# Designing a minibinder against a LuxR-type helix-turn-helix protein

The target was an HTH LuxR-type domain-containing protein from Bacteroidota, or possibly one domain of it.

Target sequence: MLNYIQNIKEGDHVSFEIVFKLWHKKVYAYFFKKTASEDQATELTQLAFIKLWNFKHTLSEEHPIDLQLFKIAKTTLLDYFRKLANDERNLKLYYHKAAGEVNEQDRSFETRQQLDQVLNVLPPTRKKVFVLNRLHGYSYKEISEQLSISPRTVEKHISLALKQLNSYSSIPAIIFLIRFLN

The starting minibinder, 66 residues long: MSRERAIEYIVAMLIPFEDVSEEEAERAREVLERNMDEESLERLVRDLQEDPEKTSEAVLERIRRA

The target's site included Trp23, Lys26, Tyr30, Lys33, Lys34, Asp66, Leu67, Phe70, Lys71 and Lys74 on helices, with Glu62, His63 and Pro64 in a loop. All structures and binding outcomes were computed, not measured.

Each round applied one or more swaps to the template, meaning the best binder so far. The starting design had no reliably predicted position on the target.

## 1. Glu50→Lys

Against the target, Glu50→Lys made for an essentially unchanged binder in the prediction. The new lysine, on helix 3, only grazed the target's Lys26, and the charge reversal was not kept.

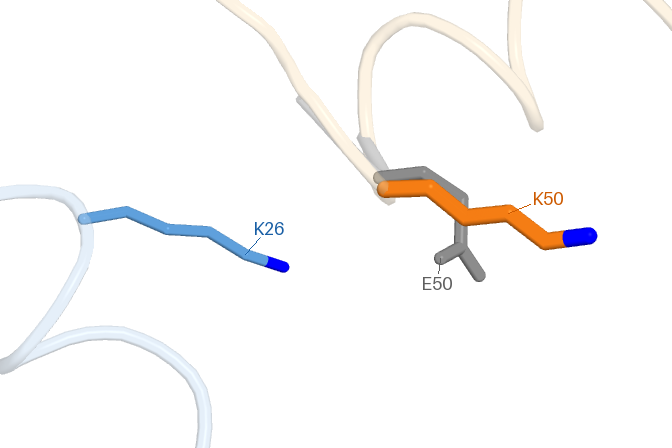
Glu50→Lys, with the old side chain in gray, the new one in orange and the target's Lys26 in blue. These views use one predicted model apiece and draw its polar contacts as dashes; the text goes by what most predictions agree on, which may be fewer bonds.

## 2. Phe17→Asp

The Phe17→Asp variant was predicted to bind less tightly than the template. An aromatic ring on helix 1 gave way to a small acid, but neither design docked reliably enough for contacts to explain the loss.

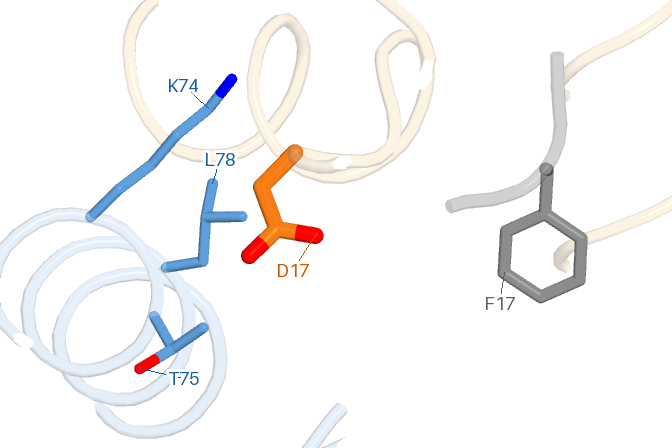
Phe17→Asp near the target's Lys74, Thr75 and Leu78, with the old binder laid onto the new pose.

## 3. Arg5→Gly and Asp19→Ser

Arg5→Gly with Asp19→Ser rendered the binder less potent in modelled binding. Glycine may have loosened helix 1, and serine removed a loop charge, but the placement was uncertain and neither swap was isolated.

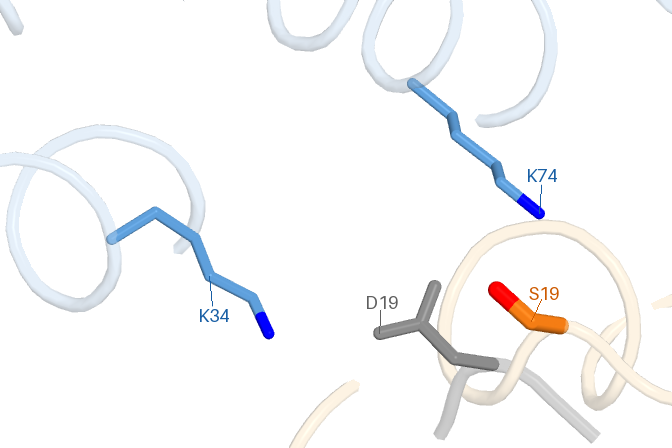
Asp19→Ser with the target's Lys34 and Lys74.

## 4. Phe17→Val and Glu50→Asp

Together, Phe17→Val and Glu50→Asp made for a worse predicted binder. Both side chains became smaller, on helices 1 and 3 respectively, and no dependable pose showed which mattered.

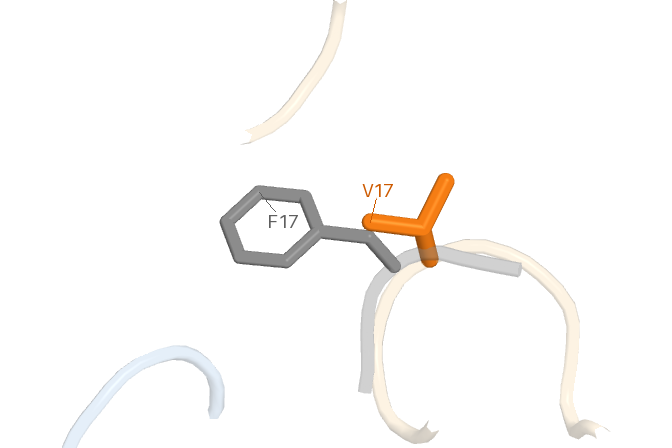
Phe17→Val, with the old binder laid onto the new pose and no target residue close enough to draw.

## 5. Arg5→Leu

The Arg5→Leu variant was expected to bind less tightly than the template, still the starting design. Leucine generally suits helices, so poor helix formation seemed an unlikely cause. The unsettled docking offered no explanation.

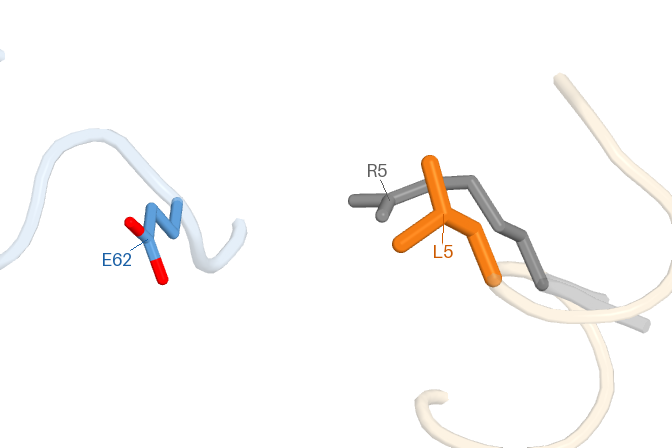
Arg5→Leu with the target's Glu62.

## 6. Glu53→Ala

Glu53→Ala left predicted binding neither stronger nor weaker. Alanine, on helix 4, just brushed the target's Lys33. Removing the acid apparently cost little in this poorly placed template, which was retained.

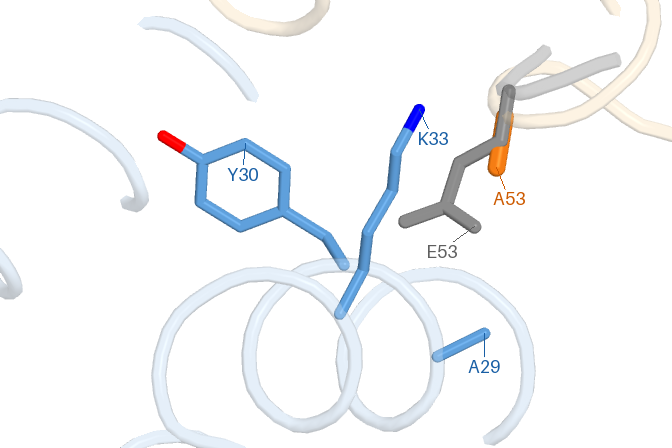
Glu53→Ala with the target's Ala29, Tyr30 and Lys33.

## 7. Gln49→Arg

Gln49→Arg made for a better predicted binder and became the template. The complex now had a defined pose, in which Arg49 on helix 3 lay against the target's Trp23, formed a salt bridge with its Asp66 and made a backbone hydrogen bond to its Lys26. Arginine's flat, positive tip plausibly suited a spot offering both an aromatic ring and an acid.

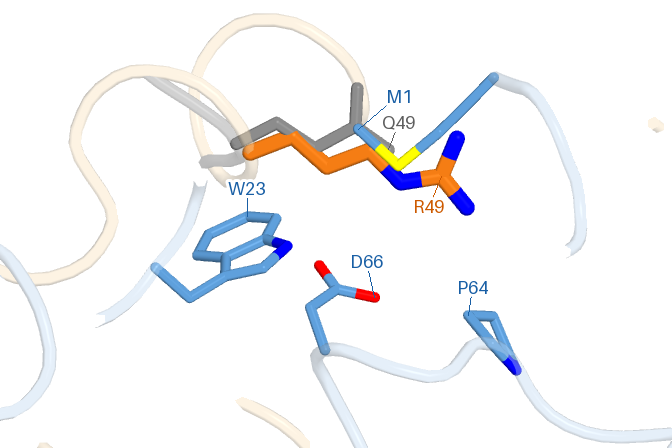
Gln49→Arg with the target's Met1, Trp23, Pro64 and Asp66.

## 8. Glu53→Tyr

The Glu53→Tyr variant was computed to bind less tightly than the new template. Glu53 had rested against the target's Lys33 in a salt bridge, and with tyrosine the placement became uncertain. The charge pair probably mattered once the binder had a settled pose.

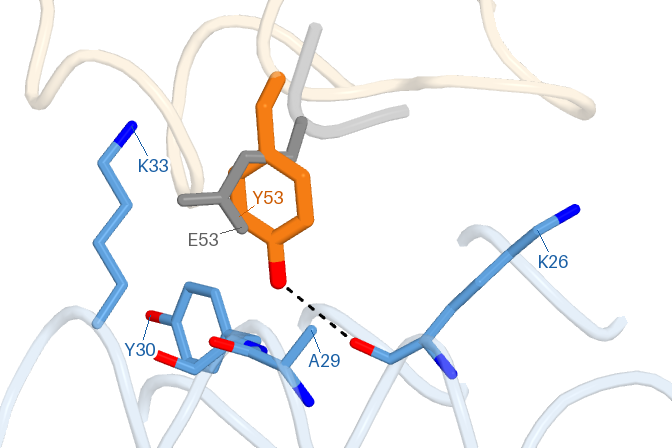
Glu53→Tyr with the target's Lys26, Ala29, Tyr30 and Lys33.

## 9. Tyr9→Glu

Tyr9→Glu rendered the binder far less potent in modelled binding. Tyr9, on helix 1, had covered the target's Pro64, Asp66 and Leu67 and hydrogen-bonded to that aspartate. The variant had no reliable pose, perhaps because it lost the ring and brought like charges together.

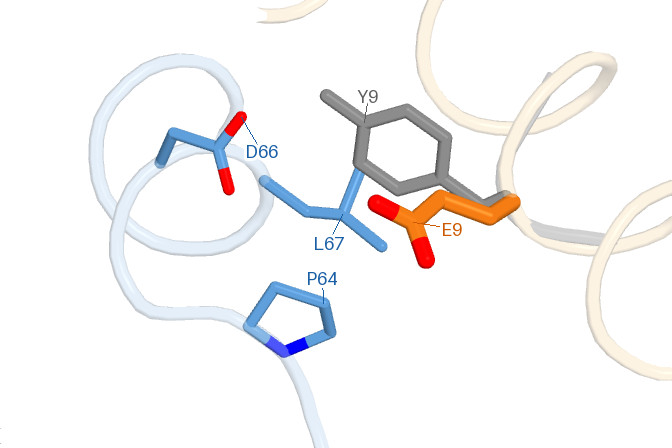
Tyr9→Glu near the target's Pro64, Asp66 and Leu67, with the variant laid onto the earlier design's pose.

## 10. Arg5→Glu and Glu53→Arg

Arg5→Glu with Glu53→Arg made for a worse predicted binder, with uncertain docking. In the template, Arg5 only skimmed the target's Glu62, while Glu53 paired with the target's Lys33. Either reversal could have introduced repulsion.

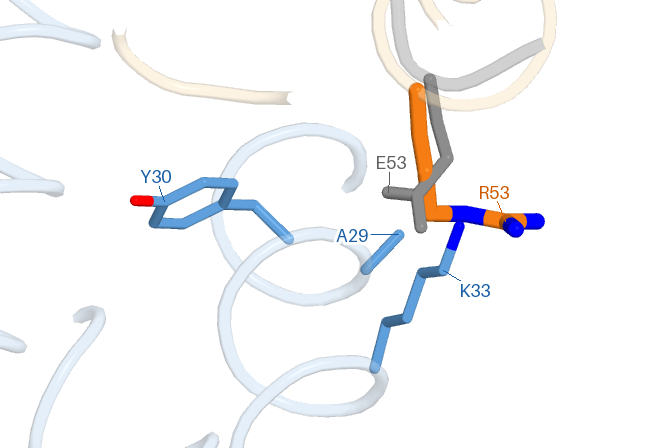
Glu53→Arg with the target's Ala29, Tyr30 and Lys33.

## 11. Pro16→Ile and Glu53→Asp

The variant carrying Pro16→Ile and Glu53→Asp was predicted to bind far more tightly, and both swaps entered the template. Pro16, on helix 1, had contacted the target's Phe70 and Lys74, with a backbone hydrogen bond to its Tyr30. Ile16 lacked that bond but nestled among the target's Tyr30, Phe70, Lys71 and Lys74. Asp53 preserved the salt bridge to the target's Lys33.

Isoleucine may have fitted the aromatic rings and lysine stems better, although its contribution could not be separated from that of the shorter acid.

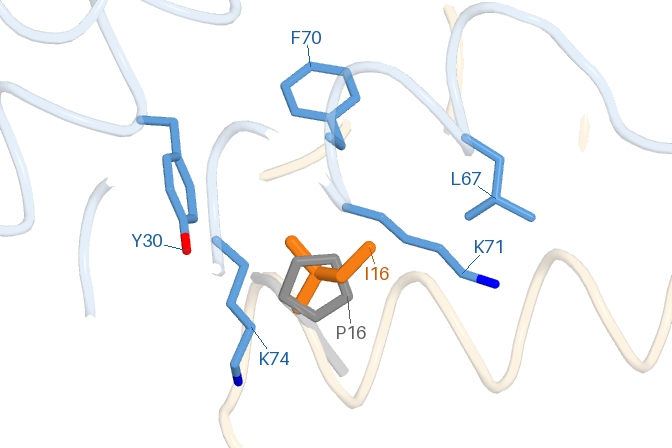
Pro16→Ile with the target's Tyr30, Leu67, Phe70, Lys71 and Lys74.

## 12. Lys54→Arg and Thr55→Ser

Lys54→Arg with Thr55→Ser rendered the binder neither more nor less potent in predicted binding. These helix 4 positions had no lasting contact with the target before or after, and the conservative swaps were not adopted.

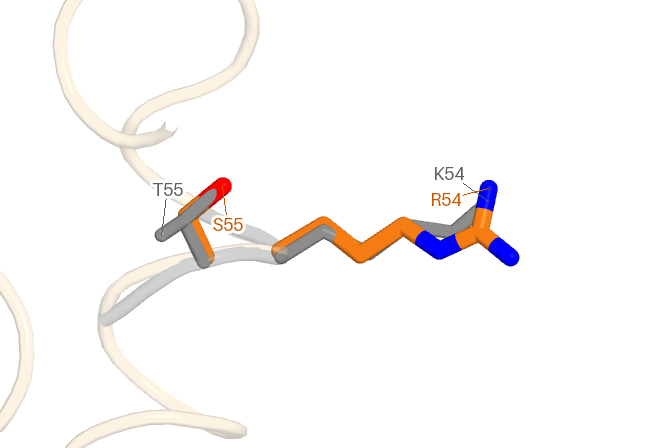
Lys54→Arg and Thr55→Ser, with the old binder laid onto the new pose and no target residue within drawing range.

## 13. Glu30→Arg

Glu30→Arg made for a binder with about the same computed affinity, so the template stood. Neither side chain at this helix 2 position steadily engaged the target, which probably explained the tolerance of opposite charges.

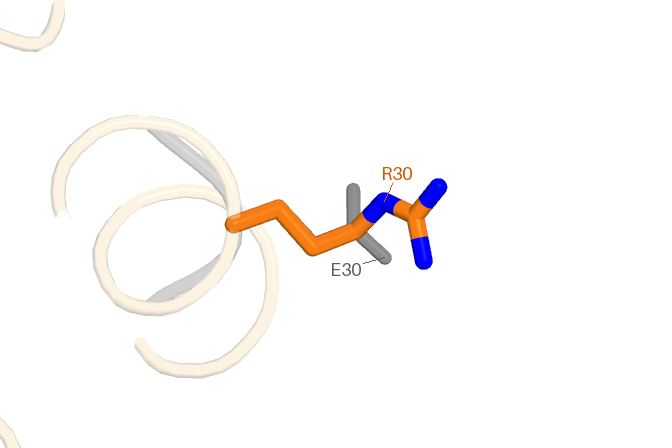
Glu30→Arg, with no target residue near enough to show.

## 14. Ile16→Tyr

The Ile16→Tyr variant was predicted to bind far less tightly than the template. Tyrosine still met the target's Phe70, Lys71 and Lys74 and also reached its Leu67, but exchanged packing against its Tyr30 for a backbone hydrogen bond. The larger, polar-tipped ring may have fitted poorly despite its reach.

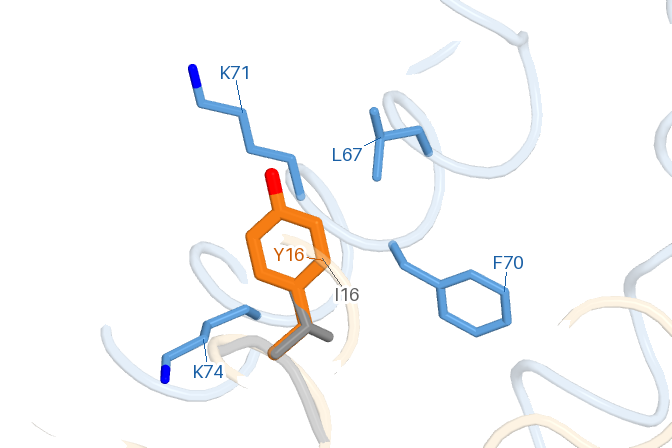
Ile16→Tyr near the target's Leu67, Phe70, Lys71 and Lys74, with the old binder laid onto the new pose.

## 15. Ser40→Glu and Ile63→Val

Ser40→Glu with Ile63→Val left modelled binding about as strong as before. Neither position, on helices 3 and 4 respectively, held a persistent target contact in either design. The template was retained.

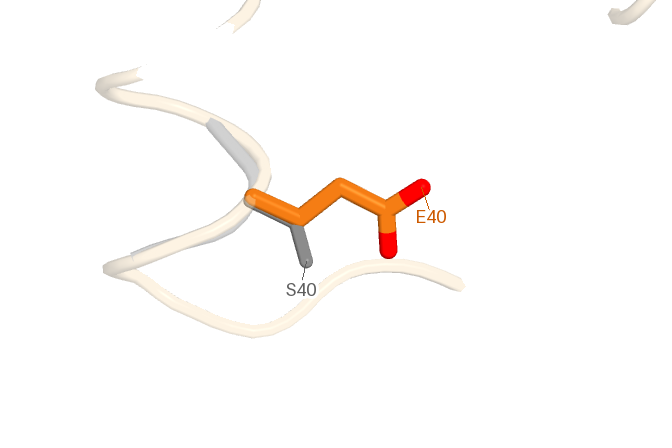
Ser40→Glu, with the old binder laid onto the new pose and no target residue close enough to appear.

## 16. Tyr9→Met and Ile16→Ser

Tyr9→Met with Ile16→Ser made for a far worse predicted binder, which no longer docked reliably. Methionine lacked the hydroxyl for bonding to the target's Asp66, and serine offered little nonpolar surface to its Tyr30 and Phe70. Either loss, or both, could have been responsible.

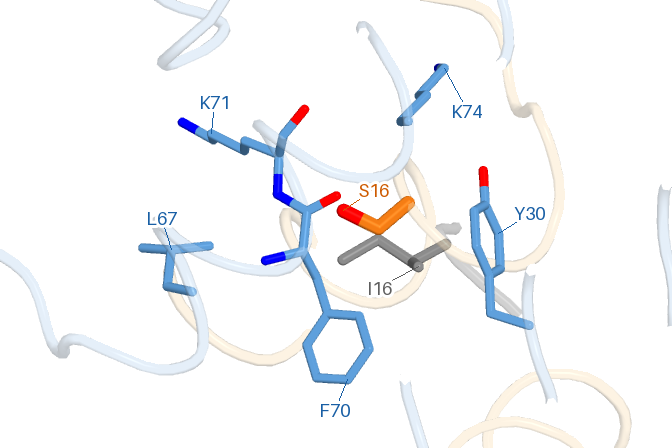
Ile16→Ser with the target's Tyr30, Leu67, Phe70, Lys71 and Lys74.

## 17. Met1→Val and Asp53→Tyr

The variant with Met1→Val and Asp53→Tyr was expected to bind far less tightly. At the binder's N-terminus, valine lost a glancing contact with the target's Pro64. Tyr53 leaned on the target's Ala29, giving up the salt bridge to its Lys33. Given round 8, the lost bridge seemed the likelier cause, though it was not isolated here.

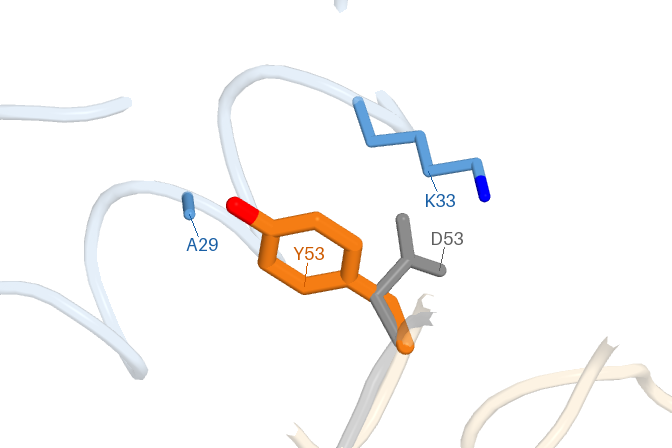
Asp53→Tyr with the target's Ala29 and Lys33.

## 18. Tyr9→Glu

In this template, Tyr9→Glu rendered the binder far less potent in predicted binding. Glu9 touched the target's Pro64 and Leu67 but lost tyrosine's packing and hydrogen bond with its Asp66. The binder's Ala12 also lost contact with the target's Leu67, suggesting that the disturbance spread along helix 1.

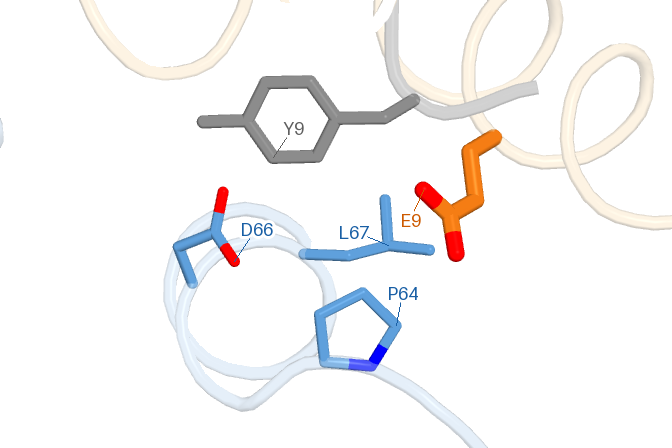
Tyr9→Glu with the target's Pro64, Asp66 and Leu67.

## What this target wants from a binder

The best design came from round 11 and carried Pro16→Ile, Gln49→Arg and Glu53→Asp. It had a confidently modelled interface and was predicted to bind far better than the start.

Final sequence: MSRERAIEYIVAMLIIFEDVSEEEAERAREVLERNMDEESLERLVRDLREDPDKTSEAVLERIRRA

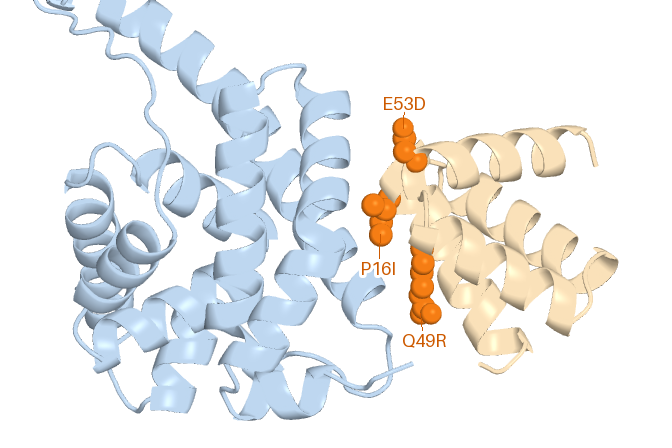
The whole final complex, with the target in pale blue, the binder in pale orange and side chains that differ from the start as orange spheres.

The predictions favored a largely nonpolar face on binder helix 1. Tyr9 supplied a ring for the target's Leu67 and a hydroxyl for its Asp66, while the branched, aliphatic Ile16 met the target's Tyr30 and Phe70. The binder's Ala12, Met13 and Phe17 extended this face.

Around it, the favored design matched charges. Binder Arg49, the only swap to improve predicted binding alone, paired with the target's Asp66 and lay against its Trp23. An acid at binder position 53 met the target's Lys33, and binder Asp19 bridged the target's Lys34 and Lys74.

The predictions argued against an acid at binder positions 9 or 17, tyrosine at 16 or 53, and leucine at 5. Swaps at binder positions 30, 40, 54, 55 and 63, which lacked steady target contacts, brought no predicted gain.